A nanobody against alpha-ribazole phosphatase

A tyrosine on a helix of alpha-ribazole phosphatase from Clostridia stands out at this binding site, where all three CDR loops of the starting nanobody meet it. Every structure and effect described here is computed, by comparing predicted interfaces, and none is measured.

The target sequence is MRLIMIRHGETDWNKKQLFQGHSDIPLNALGREQAVRAAEHLAGEVLDAIYCSDLSRARETASILAQGRSLTPIPDSRLREINFGAWEGMDFTKIYDQYPKEFEAWYKDTGKRAVPGGESLEQVNGRVLSFIREIHAKYQEGTVAAVTHGGVIKGLLMISFGTSALWKQEISPGSLTYFLVEKGDLLPLQVNVLGE

The starting nanobody is QVQLQESGGGLVQAGGSLRLSCAASGNTDRFNGPGWYRQAPGKEREFVAAIIALGGTSYADSVKGRFTISRDNAKNTVYLQMNSLKPEDTAVYYCASIFRDYWGQGTQVTVSS

This is the structural model for those sequences.
Amino acid sequence: MRLIMIRHGETDWNKKQLFQGHSDIPLNALGREQAVRAAEHLAGEVLDAIYCSDLSRARETASILAQGRSLTPIPDSRLREINFGAWEGMDFTKIYDQYPKEFEAWYKDTGKRAVPGGESLEQVNGRVLSFIREIHAKYQEGTVAAVTHGGVIKGLLMISFGTSALWKQEISPGSLTYFLVEKGDLLPLQVNVLGE
Amino acid sequence: QVQLQESGGGLVQAGGSLRLSCAASGNTDRFNGPGWYRQAPGKEREFVAAIIALGGTSYADSVKGRFTISRDNAKNTVYLQMNSLKPEDTAVYYCASIFRDYWGQGTQVTVSS
């Protein structure tokens, strides 16, 4: 199965450098333009299904991708962004001022350490891999698009590239990341592809 | 261990631009995200910009809209694009890990009026 993961378009909280997580922030105008460019990039792809995170920014991006297709995006909460818990709506400087020890501990071990009141990246990967196994069983040799979030995509890339992927690899709003799913493996093919 | 080497500093007129580079070498798998800090004469080092793992980019208020942090993973290099430079941007600029565990030697930026 080919799996195309799309990061939702920009929101105002992305622009303000605020941690979003499970907070339900809509796309901004640029975010909608980015979704249109992603849709144009995918126009030549035959998709068997479109899935999305159930957060509005991902659902709206998926609706734009589905225009002109005989597909209705299927929401799945396993595709949600990492739950940033107590840090949602905060920027880095406020988080570091208010939670300096917790932020340092989390940043040094992001894979295993949960954000206060939130998730660890291992917990995110657990639910996302559960989703991928389910859709692989359904679409064996097909092509599936899934609209999701930056933390989710980086978490999957960490499996192949190690923890350095969390900060070395850019995943831009509206970008496409291509995976091959076979024999229980998830293989990145292309990362952070931007539409024209 | 990680070694960090800054370059691209120099003298520039107010309103001008500079691009700083930070080349990382050694065991970069332990580099916990790049950041830029600066120290003006007689002042403490202050945060300028960082790439935050799952949090995206962050900038000090004094540089928002003028400075852009970016990276080239193939070169293990982090950049700071500095536009619309002001005399108060005059400082030694340091590349560092976000928690100040690893520091470069610094590069001088001087903005003349």

Residues are numbered sequentially along each chain, without an antibody numbering scheme. The tyrosine is target Tyr107, which lies near Phe92 and Phe103 in an aromatic patch. The binder's CDR2 also reaches target Trp106, Lys154 and Leu166, while its framework meets Trp167 and Lys168. All swaps are made in the binder, and each candidate is compared with the parent sequence, the best design up to that point.

The first candidate changes glycine 55 to glutamine and isoleucine 98 to glycine. Predicted affinity increases, and this becomes the parent sequence. In CDR2, Gln55 hydrogen-bonds to the backbone of target Gln17 and rests against Phe19, which glycine only grazed. In CDR3, Gly98 gives up packing on target Phe92 and Tyr107. Elsewhere, binder Arg100 gains a hydrogen bond to target Tyr96, while binder Asn32 and Ala53 lose hold of Tyr107. The glutamine is a plausible source of the gain, but the swaps are not tested separately.

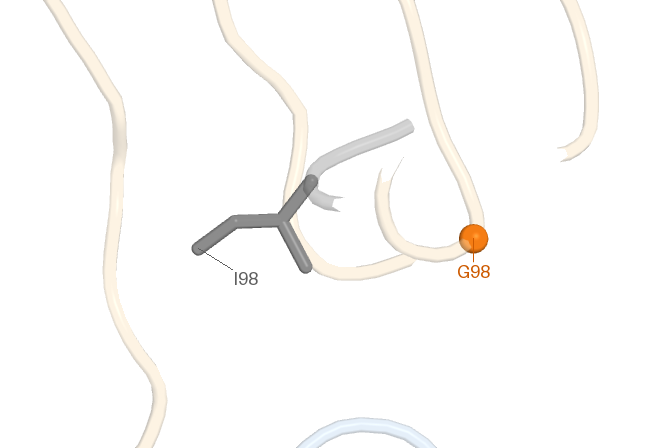
Isoleucine 98 to glycine, with the old binder laid onto the new pose, the old side chain gray and the new residue orange; target residues, blue in the close-ups, are too distant to appear here. These views use one predicted model apiece and draw its polar contacts as dashes; the discussion ignores those that don't recur across predictions.

Changing phenylalanine 99 to leucine leaves predicted affinity about the same, and the parent sequence stands. This CDR3 residue lies against target Phe92, Tyr96, Phe103, Glu104 and Tyr107, and leucine reaches them all. An aromatic ring therefore seems dispensable.

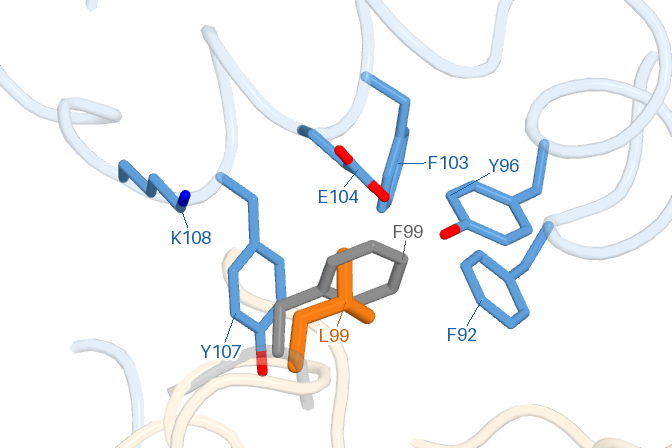
Phenylalanine 99 to leucine, among target Phe92, Tyr96, Phe103, Glu104, Tyr107 and Lys108.

Swapping phenylalanine 99 to tyrosine is neutral in the calculation and is not kept. The ring loses target Phe92 but holds its other neighbors, and the added hydroxyl finds no hydrogen-bond partner on the target.

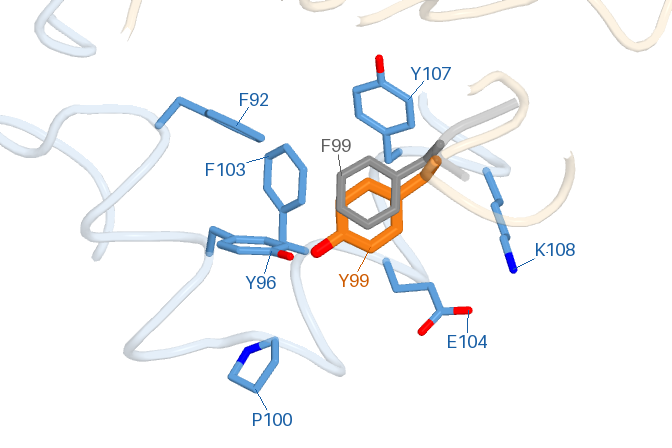
Phenylalanine 99 to tyrosine, with target residues including Tyr96, Phe103, Glu104 and Tyr107.

With tyrosine 59 to arginine, little change in affinity is expected, so the parent sequence stays. Tyr59, in CDR2, packs against target Gln17 and bonds to it through the binder backbone, whereas arginine hardly reaches it. That contact apparently contributes little.

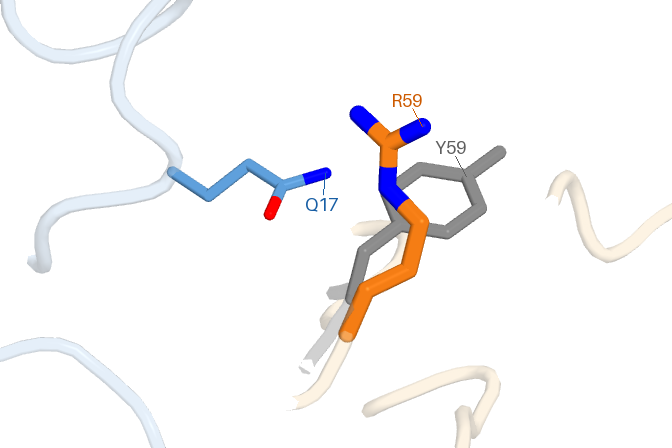
Tyrosine 59 to arginine, beside target Gln17.

The next candidate combines leucine 54 to tryptophan with tyrosine 59 to phenylalanine. It is disfavored by the calculation and set aside. Binder Leu54 sits in a pocket formed by target Ile82, Trp106, Thr110, Leu121 and Lys154. Tryptophan touches these and also Phe84, Gly151 and Leu166, while Phe59 loses the bond to target Gln17. Since a similar loss was tolerated with Arg59, crowding by the bulky indole is the likelier cause, though this is an inference.

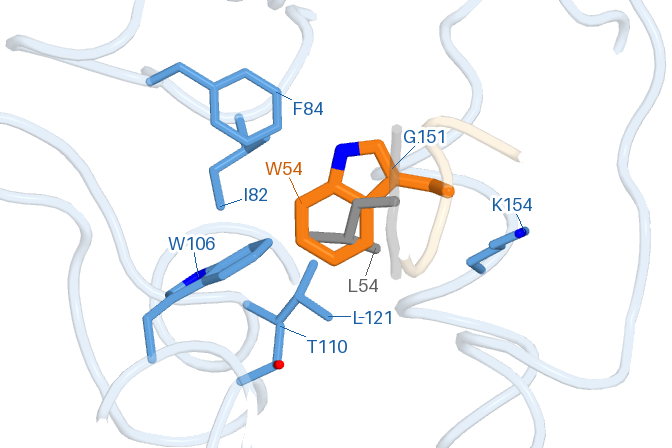
Leucine 54 to tryptophan, among target Ile82, Phe84, Trp106, Leu121 and Lys154.

Replacing the other end of the first pair, glycine 98 to aspartate, makes no real difference to predicted affinity and is not carried forward. Aspartate only brushes target Tyr107 and Lys108 and forms no salt bridge. Binder Asp101 also comes near the like-charged target Glu104.

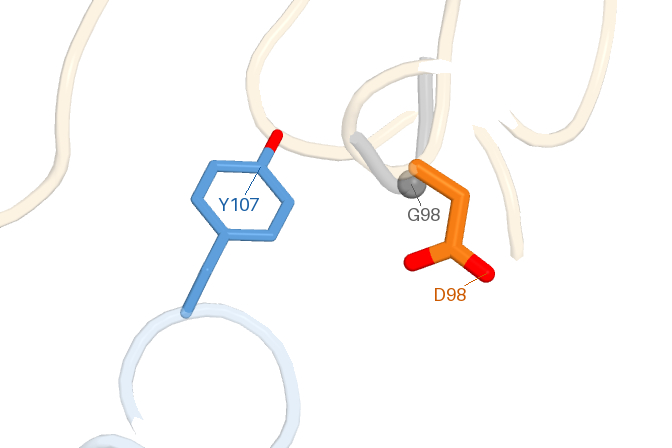
Glycine 98 to aspartate, near target Tyr107.

Together, proline 34 to tyrosine and leucine 54 to serine are expected to reduce affinity sharply, and the candidate is dropped. Pro34, in CDR1, only skimmed target Tyr107, whereas Leu54 occupied the pocket. The model cannot place this binder reliably, so there are no new contacts to interpret, and either swap could be responsible.

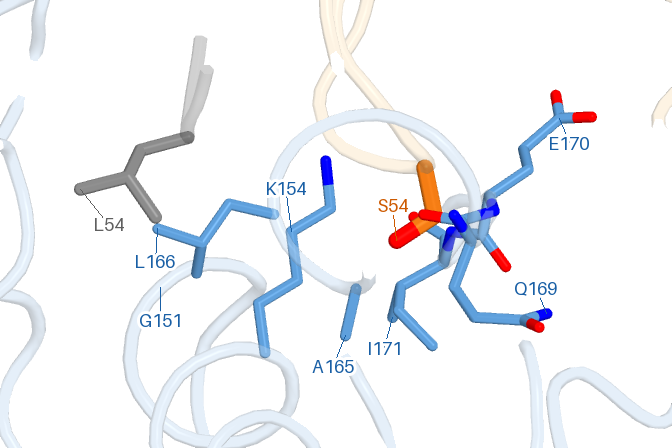
Leucine 54 to serine, with the variant laid onto the earlier design's pose near target Gly151, Lys154 and Leu166.

For proline 34 to isoleucine paired with leucine 54 to valine, predicted affinity decreases steeply, leaving the parent sequence in place. Ile34 makes no stable contact with the target. Val54 keeps target Trp106 and Leu121 but loses Ile82, Thr110 and Lys154. Valine may be too short for the pocket, although removing the proline could also disturb CDR1.

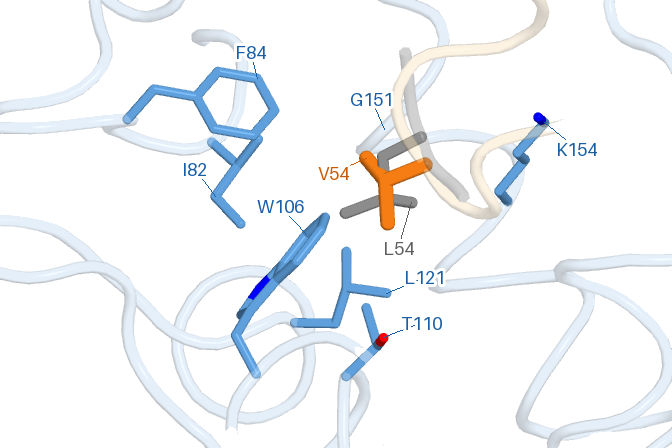
Leucine 54 to valine, among target Ile82, Trp106, Thr110, Leu121 and Lys154.

Another candidate joins alanine 53 to isoleucine with phenylalanine 99 to leucine. The calculation favors it, and both swaps enter the parent sequence. Where alanine made only glancing contacts, Ile53 packs against target Tyr107 and Leu166, and its backbone hydrogen-bonds to Tyr107. The neighboring binder Leu54 gains a main-chain hydrogen bond with target Leu166. Leu99 keeps the old contacts except target Tyr96. Because that swap was neutral alone, the gain probably comes from isoleucine filling nonpolar space and settling CDR2.

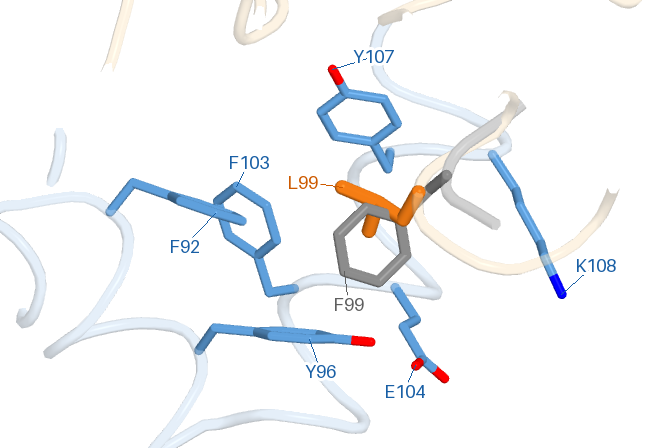
Phenylalanine 99 to leucine, beside target Phe92, Tyr96, Phe103, Glu104 and Tyr107.

On its own, leucine 54 to serine is strongly disfavored by the calculation and is discarded. Leucine's contacts with target Trp106, Thr110, Leu121, Lys154 and Leu166 vanish, along with the main-chain bond, and serine meets only Phe84. Binder Ile53 also stops packing on target Tyr107. This single swap suggests that a small polar group cannot fill the pocket, and that Leu54 supports the loop around it.

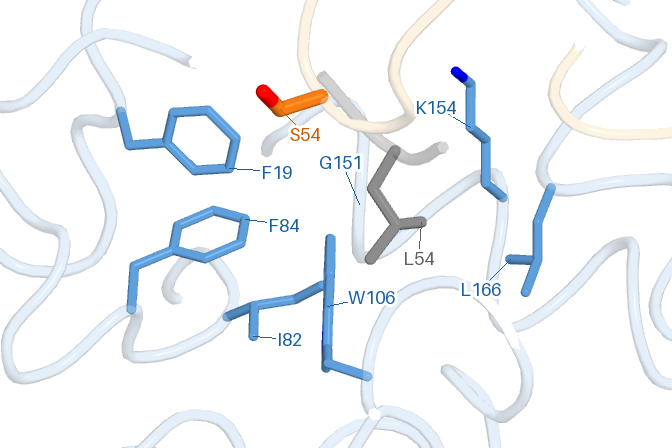
Leucine 54 to serine, with target Phe84, Trp106, Lys154 and Leu166.

Changing arginine 100 to proline is expected to reduce affinity, and the parent sequence is retained. Arginine lies against target Tyr96, but proline finds no lasting contact. Farther away, binder Phe31 and Pro34 lose target Trp167, and binder Leu54 loses its main-chain bond. The rigid proline may reshape CDR3 enough to shift the whole binder.

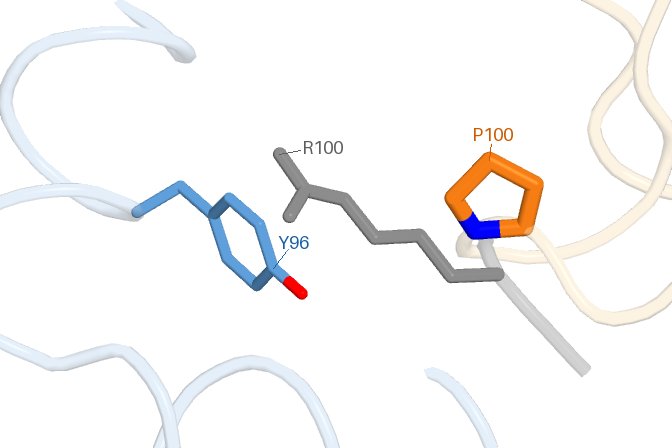
Arginine 100 to proline, near target Tyr96.

With glycine 98 to valine, predicted affinity increases, giving a new parent sequence. Glycine scarcely reached target Tyr107, whereas valine nestles against Phe92, Phe103 and Tyr107. Binder Asn32 also gains packing and hydrogen bonds with Tyr107, although binder Leu54 loses target Trp106 and binder Leu99 loses Phe92. A branched hydrocarbon seems to suit these aromatic rings in a way that glycine and aspartate do not.

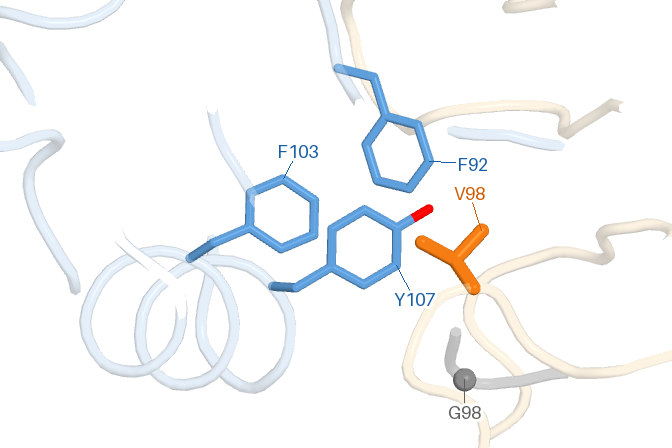
Glycine 98 to valine, with the old binder laid onto the new pose, beside target Phe92, Phe103 and Tyr107.

A candidate carrying leucine 54 to glutamine and leucine 99 to arginine shows a large decrease in predicted affinity and is not kept. Gln54 touches target Trp106 and Leu121 but loses Lys154 and the main-chain bond to Leu166. Arg99 loses target Phe103 and Glu104, and binder Asn32 no longer bonds to Tyr107. Both swaps put polar groups into largely nonpolar surroundings, so the cost cannot be assigned to either.

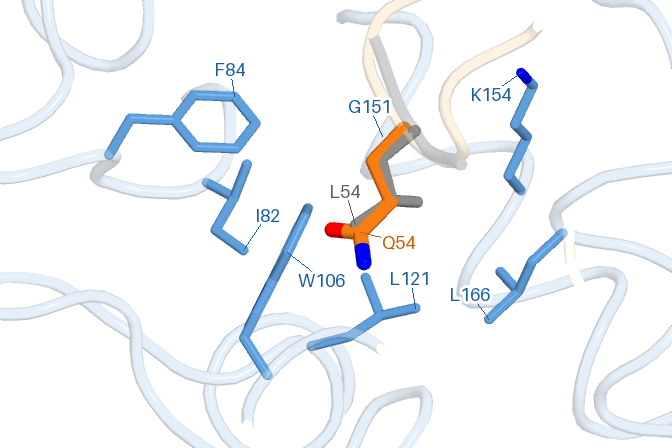
Leucine 54 to glutamine, among target Trp106, Leu121, Lys154 and Leu166.

The calculation is indifferent to threonine 57 to proline, and the parent sequence stays. Both residues merely graze target Gln17 from CDR2. Binder Arg71 gains contacts with target Trp167 and Lys168, without evident benefit.

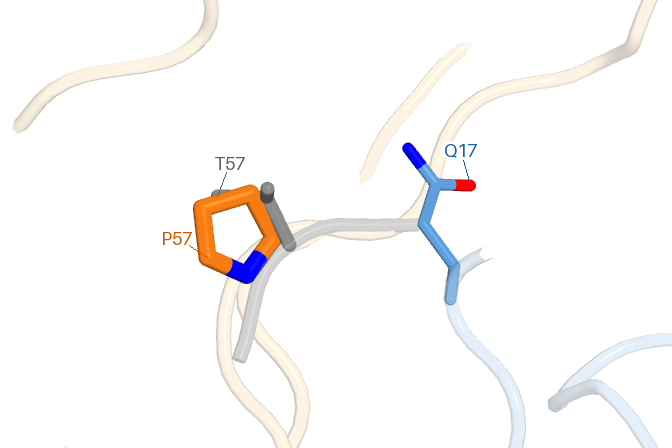
Threonine 57 to proline, near target Gln17.

Pairing asparagine 32 to serine with isoleucine 52 to phenylalanine is expected to reduce affinity, so neither swap is adopted. Ser32 keeps its packing and backbone bond to target Tyr107, but lacks the bond that the asparagine side chain made to the target backbone. Phe52 adds target Tyr107 to its contact with Phe92, while binder Ser58 loses Phe92. The missing bond or the larger ring could account for the result.

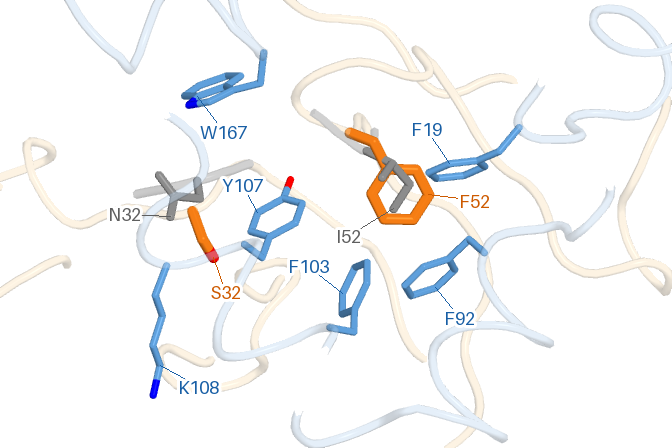
Isoleucine 52 to phenylalanine and asparagine 32 to serine, with target Phe19, Phe92, Tyr107 and Trp167.

When isoleucine 53 to serine accompanies leucine 54 to proline, predicted affinity decreases greatly, and the candidate is set aside. In the parent sequence these neighbors span target Trp106, Tyr107, Leu121, Lys154, Leu166 and Trp167. No dependable pose emerges without them. Serine removes nonpolar bulk and proline lacks a backbone amide hydrogen, either of which might unseat the loop.

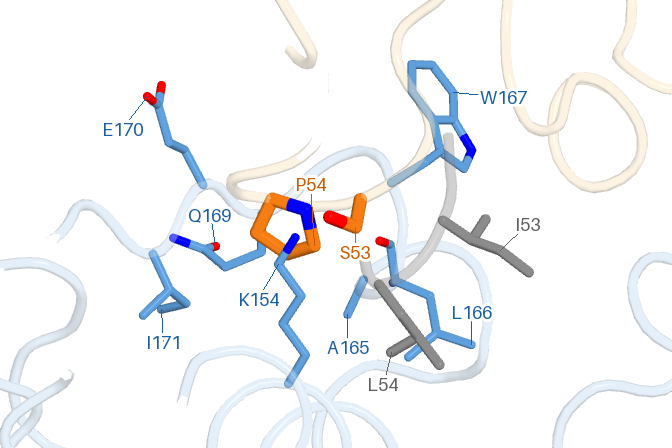
Isoleucine 53 to serine and leucine 54 to proline, with the variant laid onto the earlier design's pose near target Lys154, Leu166 and Trp167.

Swapping arginine 100 to methionine leaves predicted affinity essentially level, and arginine is retained. Methionine loses the hydrogen bond to target Tyr96 but still lies against it. Set beside the proline result, this suggests that a long, flexible side chain matters more here than charge.

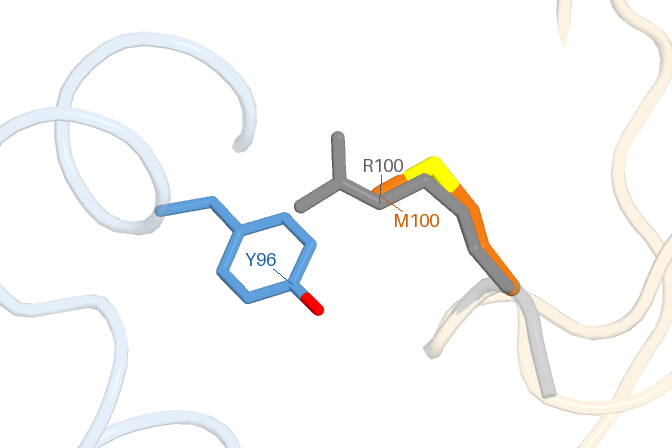
Arginine 100 to methionine, beside target Tyr96.

The best design overall is the candidate that introduced Val98. It differs from the start at Ile53, Gln55, Val98 and Leu99, has a confidently modelled interface, and is expected to bind much more strongly.

Its sequence is QVQLQESGGGLVQAGGSLRLSCAASGNTDRFNGPGWYRQAPGKEREFVAAIIILQGTSYADSVKGRFTISRDNAKNTVYLQMNSLKPEDTAVYYCASVLRDYWGQGTQVTVSS

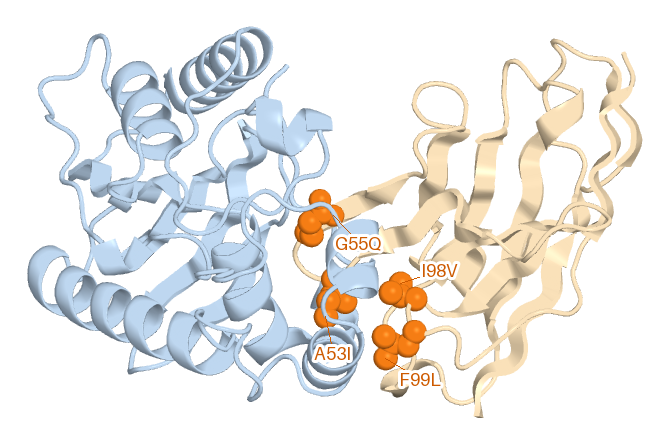
The whole final complex, with the target pale blue, the binder pale orange and the side chains that differ from the start shown as orange spheres.

The predictions favor a binder that sets medium-sized nonpolar side chains against this target. In CDR2, they favor isoleucine at 53 against target Tyr107, Leu166 and Trp167, and leucine at 54 against Leu121 and Lys154, with a main-chain bond to Leu166. In CDR3, they favor valine at 98 among target Phe92, Phe103 and Tyr107, leucine or an aromatic residue at 99, and a long side chain at 100 along target Tyr96. Binder Asn32 bonding to target Tyr107, binder Gln55 against target Phe19, and the framework bonds to target Trp167 and Lys168 complete the modelled interface. Binder positions 57 and 59 appear tolerant.

The predictions argue against serine at binder position 54 and proline at 100. Every other replacement of Leu54, whether larger, smaller or more polar, also appears in a disfavored candidate, though always alongside a second swap. Added contacts alone do not ensure higher predicted affinity, and the calculation favors keeping that leucine in its pocket while filling the nonpolar space around target Tyr107.